Scientist: The target is a DJ-1/PfpI family protein from Bacteroides thetaiotaomicron, and the chain shown may be only one domain of it. The binder is a nanobody. Each chain is numbered sequentially from its first residue.
Target sequence: MKQEILFILLKDFADWEGAYIAPYLNYGCGPDIESKYVVKTVSVTKAPVVSCGGFTVLPNYSIDDIPADYAGIVYLLD
Starting binder: QVQLVESGGGLVQAGGSLRLSCAASGRTSNILIMGWFRQAPGKEREFVAAIVVDKGETYYADSVKGRFTISRDNAKNTVYLQMNSLKPEDTAVYYCAAYLLYEYYGLLVLDKYWGQGTQVTVSS

Structure prediction before any mutation:
């Protein structure tokens, strides 16, 4: 069962920081190595959030309904 | 490590106004978001409004948009909920919440704290 890493995304979040980190968490280190992690997104509500670059993201969770057993948090500043 | 104290609840006629306050004390420098939830008897708790502390960005439930305004006093770690044009459907216990984001042994941790709640009753 994959462990969830929560990306906190607020208005104007830094999409470039997510672009560097999330693929490694989701895919792992190579073609024959499966990641134990999955990236999930969190914001204040489940309404769409727009990045600094203009990408619209639908959060998986609101900040109030995140799972209790997440493995880590990344906060993407602007 | 954060204590939240709500005040300002009470009984008001429909169409009236109330202002709720939530004062945060303790380890307040790590507060990322403060907000309000409400719970009517026999119903699930529901989101009302929130403010992102550093940037002042605000969020509202559809049922309160245009009637309620959340604001923050930067100097006092206090948030306010100005509730105008109140309806009987707004009757509930209103809870303040604070979401803290801080480092613990190199990892980010998110903690949530609740106040004890303040009753708002809107009579027809």
């Amino acid at each position: 069962m994959k462990q969830e890493i929560l990306f906190i995304l607020l208005k104007d979040f830094a999409d470039w920081e997510g672009a560097y980190i999330a693929p490694y968490l989701n895919y792992g280190c190579g073609p024959d190595i499966e990641s134990k992690y999955v990236v999930k997104t969190v914001s204040v509500t489940k309404a769409p959030v727009v990045s600094c670059g203009g990408f619209t993201v639908l959060p998986n969770y609101s900040i109030d309904d995140i799972p209790a057993d997440y493995a880590g948090i990344v906060y993407l500043l602007d | 490590q954060v204590q939240l104290v709500e005040s300002g609840g009470g009984l008001v006629q429909a169409g009236g106004s109330l202002r709720l306050s939530c004062a945060a004390s303790g380890r307040t420098s790590n507060i990322l978001i403060m907000g309000w939830f409400r719970q009517a008897p026999g119903k699930e708790r529901e989101f009302v409004a929130a403010i992102v502390v550093d940037k002042g960005e605000t969020y509202y439930a559809d049922s309160v948009k245009g009637r309620f305004t959340i604001s923050r006093d930067n100097a006092k770690n206090t948030v306010y909920l100005q509730m105008n044009s109140l309806k009987p459907e707004d009757t509930a216990v209103y809870y303040c919440a604070a979401y803290l984001l801080y480092e613990y042994y190199g990892l980010l941790v998110l903690d949530k704290y609740w106040g004890q709640g303040t009753q708002v009753t809107v009579s027809s």
What does the site look like?

Colleague: It is mostly greasy. Ile8 and Ile73 lie in strands, while Leu10, Ile63, Ile66 and Tyr75 sit in loops. Val44 and Thr45 add a further surface, and Lys11 and Asp64 bring charge. In the starting design, the binder's CDR3 leucines 101, 108 and 110 cover much of the greasy part, Tyr99 and Lys112 meet Asp64, and CDR2 reaches Leu10 and Lys11. Every structure and every outcome we discuss is a computed prediction; nothing here has been measured.

Scientist: The first round makes one edit in CDR3, Leu101 to Arg. What happens?

Colleague: The modelled interaction gets weaker, so the starting design stays the incumbent. Leu101 rests against the target's Ile8, Ile73 and Tyr75. Arg101 has no reliably predicted position there. Probably a charged side chain suits these apolar neighbours poorly.

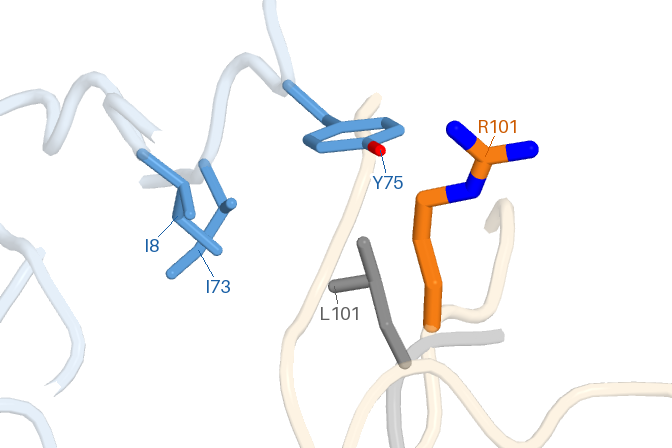
Leu101 to Arg, with the old side chain in gray, the new one in orange and the target's Ile8, Ile73 and Tyr75 in blue. The close-ups each come from a single predicted structure, whose polar contacts are dashed; the text counts only contacts that most of the models share.

Scientist: Next, Ile33 to Leu in CDR1 together with Lys55 to Arg in CDR2?

Colleague: Predicted binding hardly moves, and the incumbent stays. Ile33 sits on the target's Val44; Leu33 touches Val44 and Ile63 only lightly. Arg55 keeps the salt bridge Lys55 makes with Asp78 and adds a hydrogen bond to the backbone of Lys11. Keeping the positive charge may be why little changes at 55.

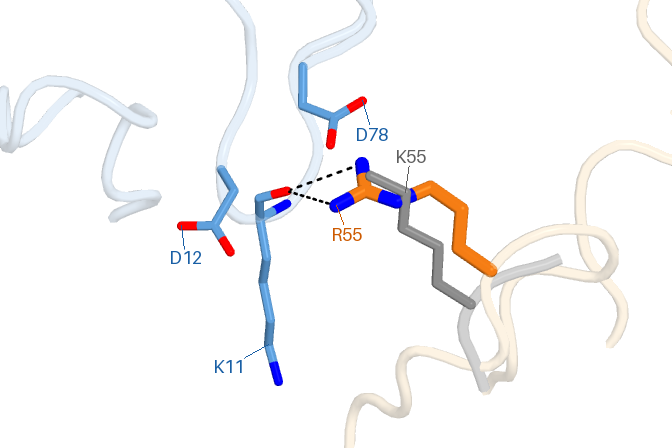
Lys55 to Arg, near the target's Lys11, Asp12 and Asp78.

Scientist: Then two CDR1 edits, Leu32 to Glu and Ile33 to Asn?

Colleague: This design is predicted to bind far more weakly, and it is dropped. Leu32 lies on the target's Tyr75 and Ile33 on Val44, but neither replacement has a dependable modelled position. A charge and a polar group probably fit badly among greasy residues, though the round can't say which edit does more harm.

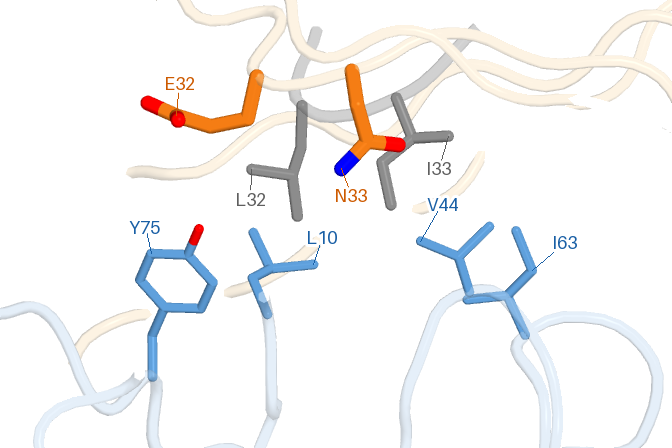
Leu32 to Glu and Ile33 to Asn, near the target's Leu10, Val44, Ile63 and Tyr75.

Scientist: Now a single CDR3 edit, Tyr99 to Phe?

Colleague: The modelled interaction gets stronger, and Phe99 joins the incumbent. Tyr99 covers the target's Ile63 and Asp64 and hydrogen-bonds to Asp64. Phe99 gives up that bond but keeps both contacts, and the binder's Trp114 now touches Asp64 too. The aromatic ring seems to matter more here than the hydroxyl.

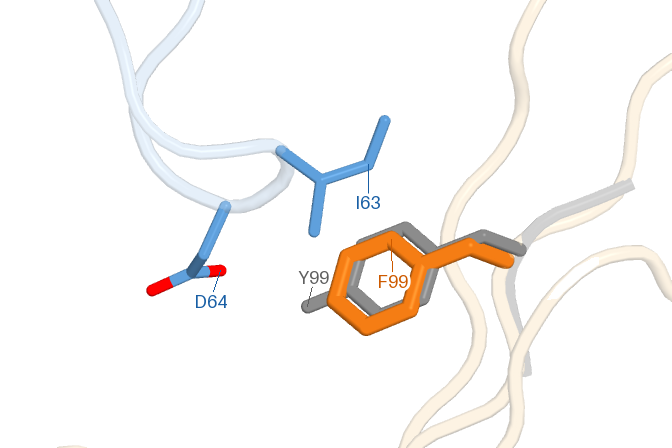
Tyr99 to Phe, beside the target's Ile63 and Asp64.

Scientist: From there, Phe99 to Ile and Leu101 to Asn, both in CDR3?

Colleague: Predicted binding weakens, and the incumbent holds. Ile99 still meets the target's Ile63 but loses Asp64, as does Trp114. Asn101 has only loose contact with Ile8, Ile73 and Tyr75, where Leu101 sits firmly. Losing an aromatic ring and a greasy side chain could both contribute; their shares can't be separated.

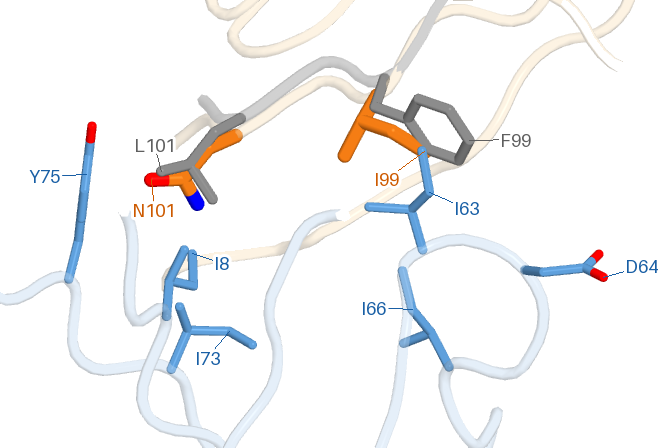
Phe99 to Ile and Leu101 to Asn, near the target's Ile8, Ile63, Asp64, Ile66, Ile73 and Tyr75.

Scientist: What about Tyr59 to Phe in CDR2 with Leu110 to Met in CDR3?

Colleague: The prediction is about level, so neither edit is kept. Tyr59 hydrogen-bonds to the backbone of the target's Lys11 and touches Val44. Phe59 loses the bond, keeps Val44 and adds Thr45, while the binder's Glu57 now bonds to the Lys11 backbone. Met110 retains Leu110's contacts with Ile63 and Ile66 and its backbone hydrogen bond to Tyr70, perhaps because both side chains are greasy and similar in size.

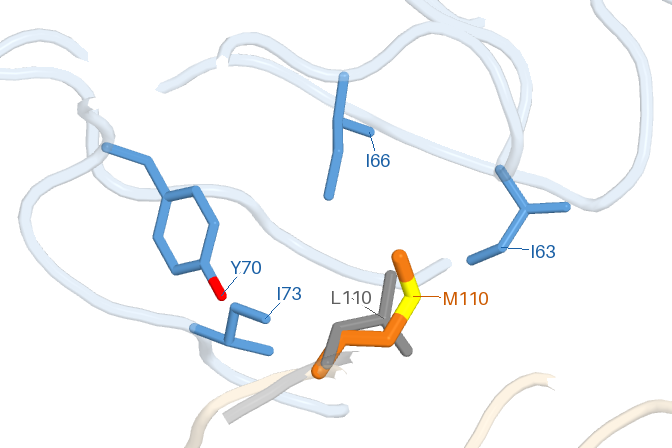
Leu110 to Met, near the target's Ile63, Ile66, Tyr70 and Ile73.

Scientist: And Phe99 to Lys with Val109 to Met, again in CDR3?

Colleague: The modelled interaction becomes far weaker, and the incumbent is unchanged. Lys99 still touches the target's Ile63 and bonds to its backbone, but loses the contact with Asp64. Met109 stays as loosely placed as Val109. Elsewhere, Tyr59 and Lys112 lose hydrogen bonds to the backbones of Lys11 and Asp64. Lysine's lack of an aromatic ring may be part of the trouble, but the edits came as a pair.

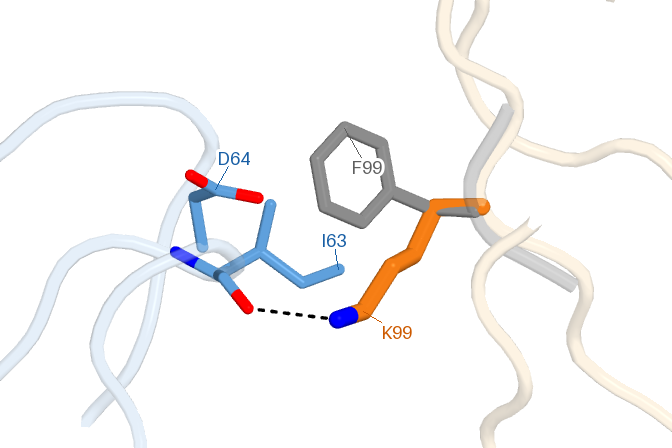
Phe99 to Lys, beside the target's Ile63 and Asp64.

Scientist: Back to CDR2: Glu57 to Gln and Tyr59 to Leu?

Colleague: There is no real change in predicted binding, and the incumbent stays. Gln57 holds Glu57's contact with the target's Lys11. Leu59 keeps Val44 but drops the hydrogen bond to the Lys11 backbone. Some neighbours shift: Leu32 gains Leu10 as Val52 loses it. These exchanges may roughly cancel.

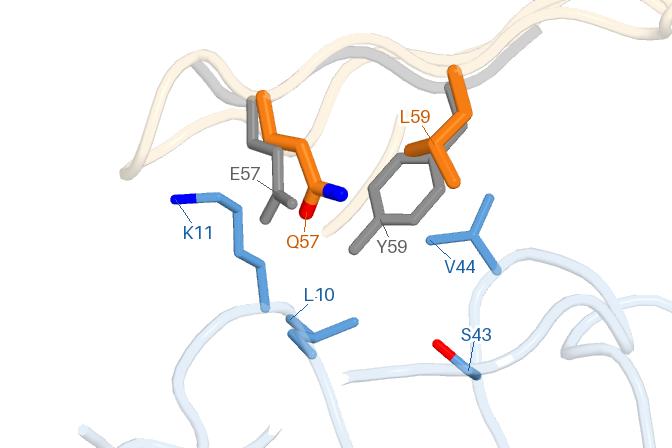
Glu57 to Gln and Tyr59 to Leu, near the target's Leu10, Lys11, Ser43 and Val44.

Scientist: Then Ala50 to Phe and Val52 to Tyr, also in CDR2?

Colleague: It is predicted to bind far more weakly, so both edits are set aside. Ala50 only grazes the target's Val44, while Val52 sits on Leu10. Neither new side chain has a trustworthy modelled position. Both are much bulkier, so crowding is a plausible cause, but the pair leaves the blame unassigned.

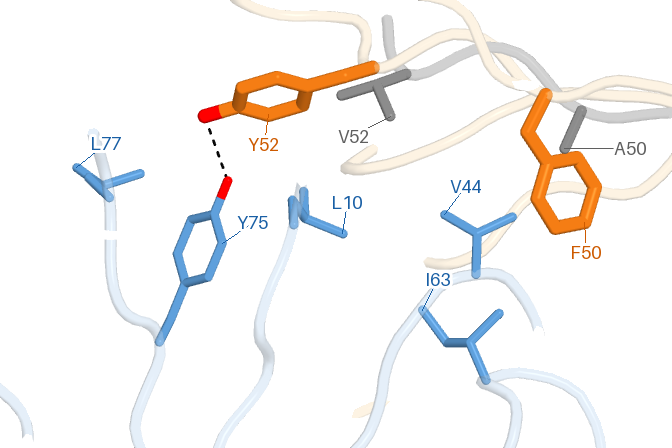
Ala50 to Phe and Val52 to Tyr, near the target's Leu10, Val44, Ile63, Tyr75 and Leu77.

Scientist: How about Leu32 to Arg in CDR1 and Leu110 to Ile in CDR3?

Colleague: Predicted binding gets weaker, and the incumbent remains. The contacts don't explain it: Arg32 still lies on the target's Tyr75, and Ile110 keeps Ile63, Ile66 and the backbone bond to Tyr70 while adding Ile8 and Ile73. A charge at 32 in greasy surroundings is one suspect, but it isn't isolated.

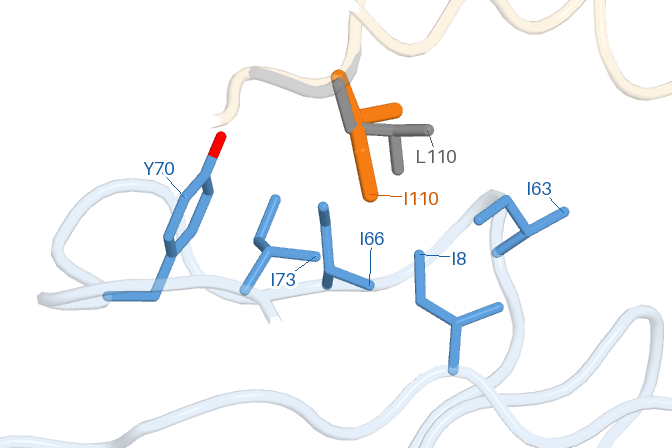
Leu110 to Ile, near the target's Ile8, Ile63, Ile66, Tyr70 and Ile73.

Scientist: Three edits now: Lys55 to Asn and Glu57 to Asp in CDR2, and Phe99 to Tyr in CDR3?

Colleague: The result is roughly even, and the incumbent keeps Phe99. Asn55 loses the salt bridge with the target's Asp78, Asp57 still touches Lys11, and Tyr99 regains its hydrogen bond to Asp64 while holding Ile63. Either aromatic residue seems workable at 99, though the other edits could mask a difference.

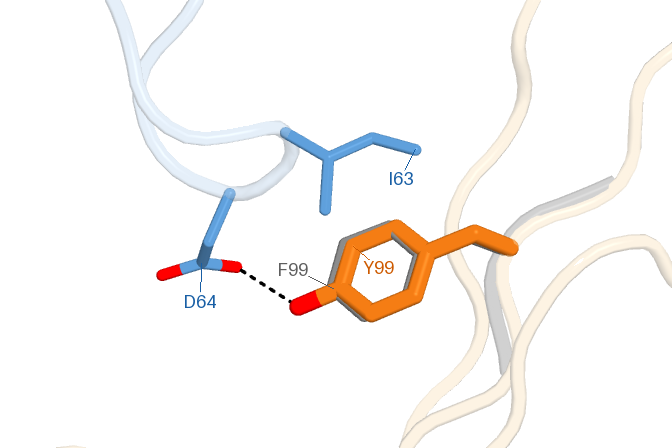
Phe99 to Tyr, beside the target's Ile63 and Asp64.

Scientist: Next, Leu32 to Phe in CDR1 with Val109 to Arg in CDR3?

Colleague: The modelled interaction gets stronger, and both edits enter the incumbent. Phe32 keeps the target's Tyr75 and adds Ile8 and Leu10. Arg109 lies on Tyr70 and hydrogen-bonds to its backbone, where Val109 has only slight contact. A larger greasy side chain at 32 probably helps, but credit can't be divided between the two.

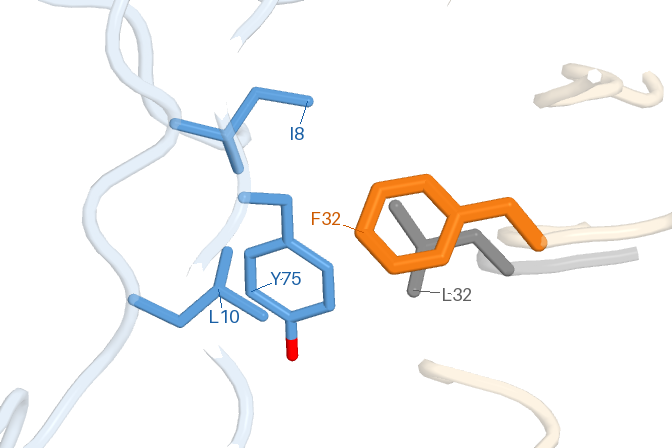
Leu32 to Phe, near the target's Ile8, Leu10 and Tyr75.

Scientist: From that incumbent, Phe32 to Val in CDR1, with Glu57 to Leu and Thr58 to Asn in CDR2?

Colleague: This one is predicted to bind more weakly, and the incumbent stands. Val32 keeps the target's Tyr75 but loses Ile8 and Leu10, as its smaller size might suggest. Leu57 does settle on Lys11, and Asn58 preserves the backbone hydrogen bond to Lys11. The shrinkage at 32 is the visible loss, not a proven cause.

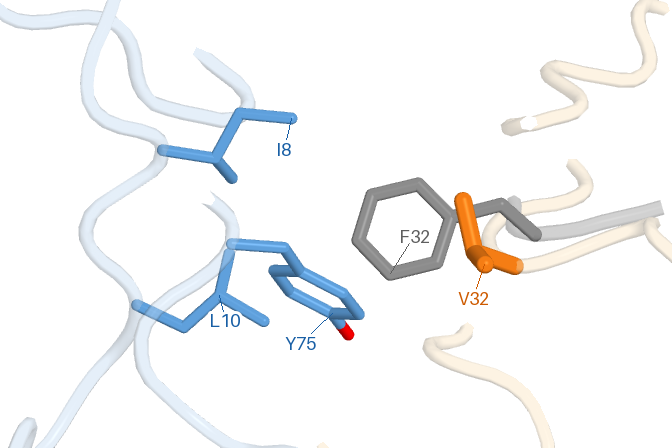
Phe32 to Val, near the target's Ile8, Leu10 and Tyr75.

Scientist: And three in CDR3: Phe99 to Val, Leu108 to Tyr and Leu110 to Ile?

Colleague: Predicted binding weakens again, with no change of incumbent. Val99 keeps the target's Ile63 but loses Asp64, and so does Trp114. Tyr108 adds Tyr75 to its Ile73 contacts, while Ile110 swaps Ile66 for Ile73. The missing aromatic ring at 99 may matter, but three edits moved together.

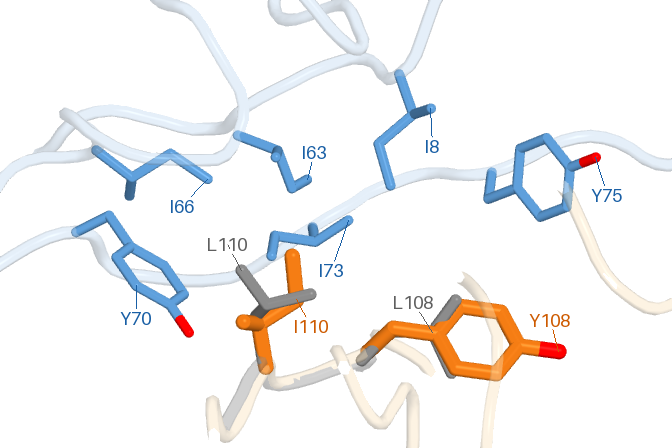
Leu108 to Tyr and Leu110 to Ile, near the target's Ile8, Ile63, Ile66, Tyr70, Ile73 and Tyr75.

Scientist: What of Asp54 to Glu in CDR2, with Leu108 to Ser and Arg109 to Ile in CDR3?

Colleague: Predicted binding is nearly the same, and the incumbent is retained. Residue 54 has no lasting target contact either way. Ser108 keeps Leu108's contact with the target's Ile73 and the hydrogen bond between their backbones. Ile109 loses Arg109's bond to the Tyr70 backbone and only brushes Tyr70 and Ile73. The contacts don't show why that loss costs so little.

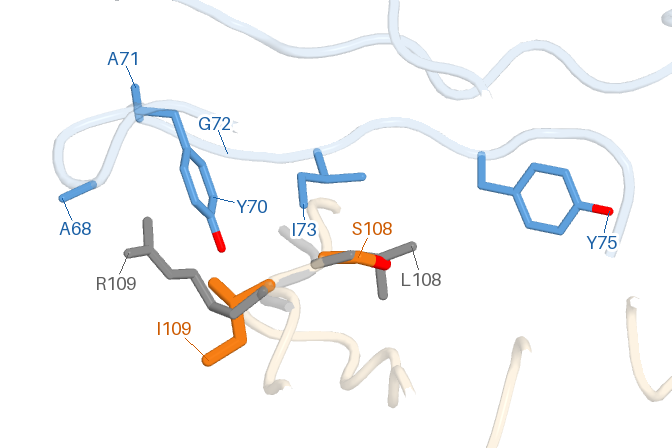
Leu108 to Ser and Arg109 to Ile, near the target's Ala68, Tyr70, Ala71, Gly72, Ile73 and Tyr75.

Scientist: A single CDR3 edit, Tyr104 to Arg?

Colleague: It makes little difference to predicted binding, and Tyr104 stays. Neither side chain has a stable contact with the target, which probably accounts for the result. Arg109 does gain a hydrogen bond to the backbone of the target's Ala71.

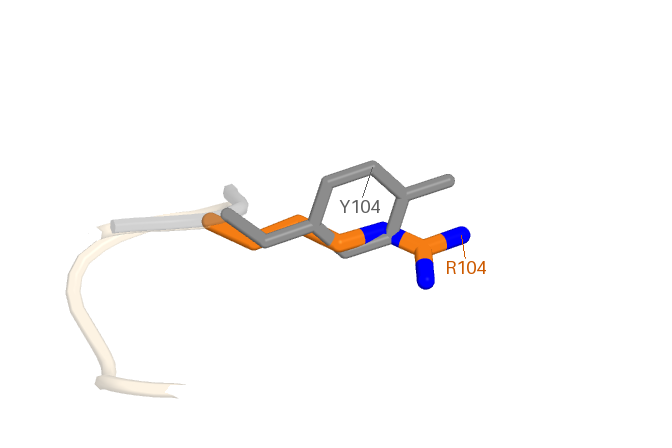
Tyr104 to Arg, with no target residue close enough to be drawn.

Scientist: Then Ile31 to Leu in CDR1, Glu57 to Gln in CDR2 and Leu108 to Met in CDR3?

Colleague: The design is predicted to bind more tightly, and all three edits are carried forward. Residue 31 has no steady target contact before or after. Gln57 sits on the target's Lys11 and hydrogen-bonds to its backbone, where Glu57 has only light contact. Met108 keeps both the Ile73 contact and the backbone bond. Replacing a negative charge with a neutral polar group at 57 may help, but the round doesn't isolate it.

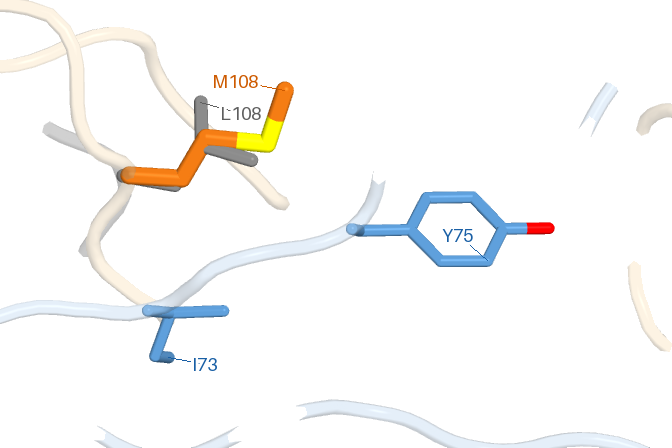
Leu108 to Met, near the target's Ile73 and Tyr75.

Scientist: Which design is best overall, and how does it compare with the start?

Colleague: That incumbent is the best, and it is predicted to bind far more tightly than the starting design. It carries Leu31, Phe32, Gln57, Phe99, Met108 and Arg109.
Final binder: QVQLVESGGGLVQAGGSLRLSCAASGRTSNLFIMGWFRQAPGKEREFVAAIVVDKGQTYYADSVKGRFTISRDNAKNTVYLQMNSLKPEDTAVYYCAAFLLYEYYGLMRLDKYWGQGTQVTVSS

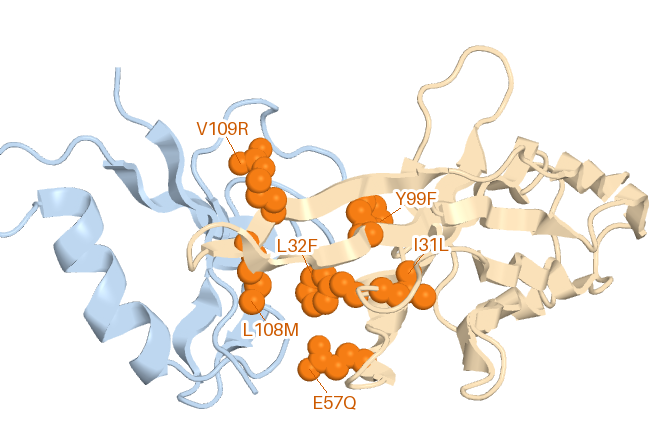
The whole final complex, with the target in pale blue, the binder in pale orange and the side chains that differ from the start as orange spheres.

Scientist: So what does this target want from a binder?

Colleague: The predictions favor greasy side chains over the greasy patch. Leu101 has the clearest support, since arginine alone weakens the modelled interaction there. At 32, a large apolar side chain such as phenylalanine looks best; glutamate, arginine and valine all appear in weaker designs, though always with other edits. At 99, keep an aromatic ring against Ile63 and Asp64: phenylalanine does better than tyrosine in the one direct swap, yet tyrosine returns later at little cost, and isoleucine, valine and lysine all sit in weaker combinations.

Position 110 accepts leucine or methionine, while isoleucine is doubtful. Position 108 tolerates leucine, methionine or serine, all of which keep the backbone bond to Ile73. Near Lys11, a neutral polar Gln57 is a reasonable choice, and Tyr59 can apparently vary. Arg109 reaches Tyr70 but doesn't look essential, nor does a salt bridge from 55 to Asp78. Lys112 pairs with Asp64 in the final model, though no round tests it.

What to avoid is charge within the greasy patch and, more tentatively, bulky aromatics at 50 and 52.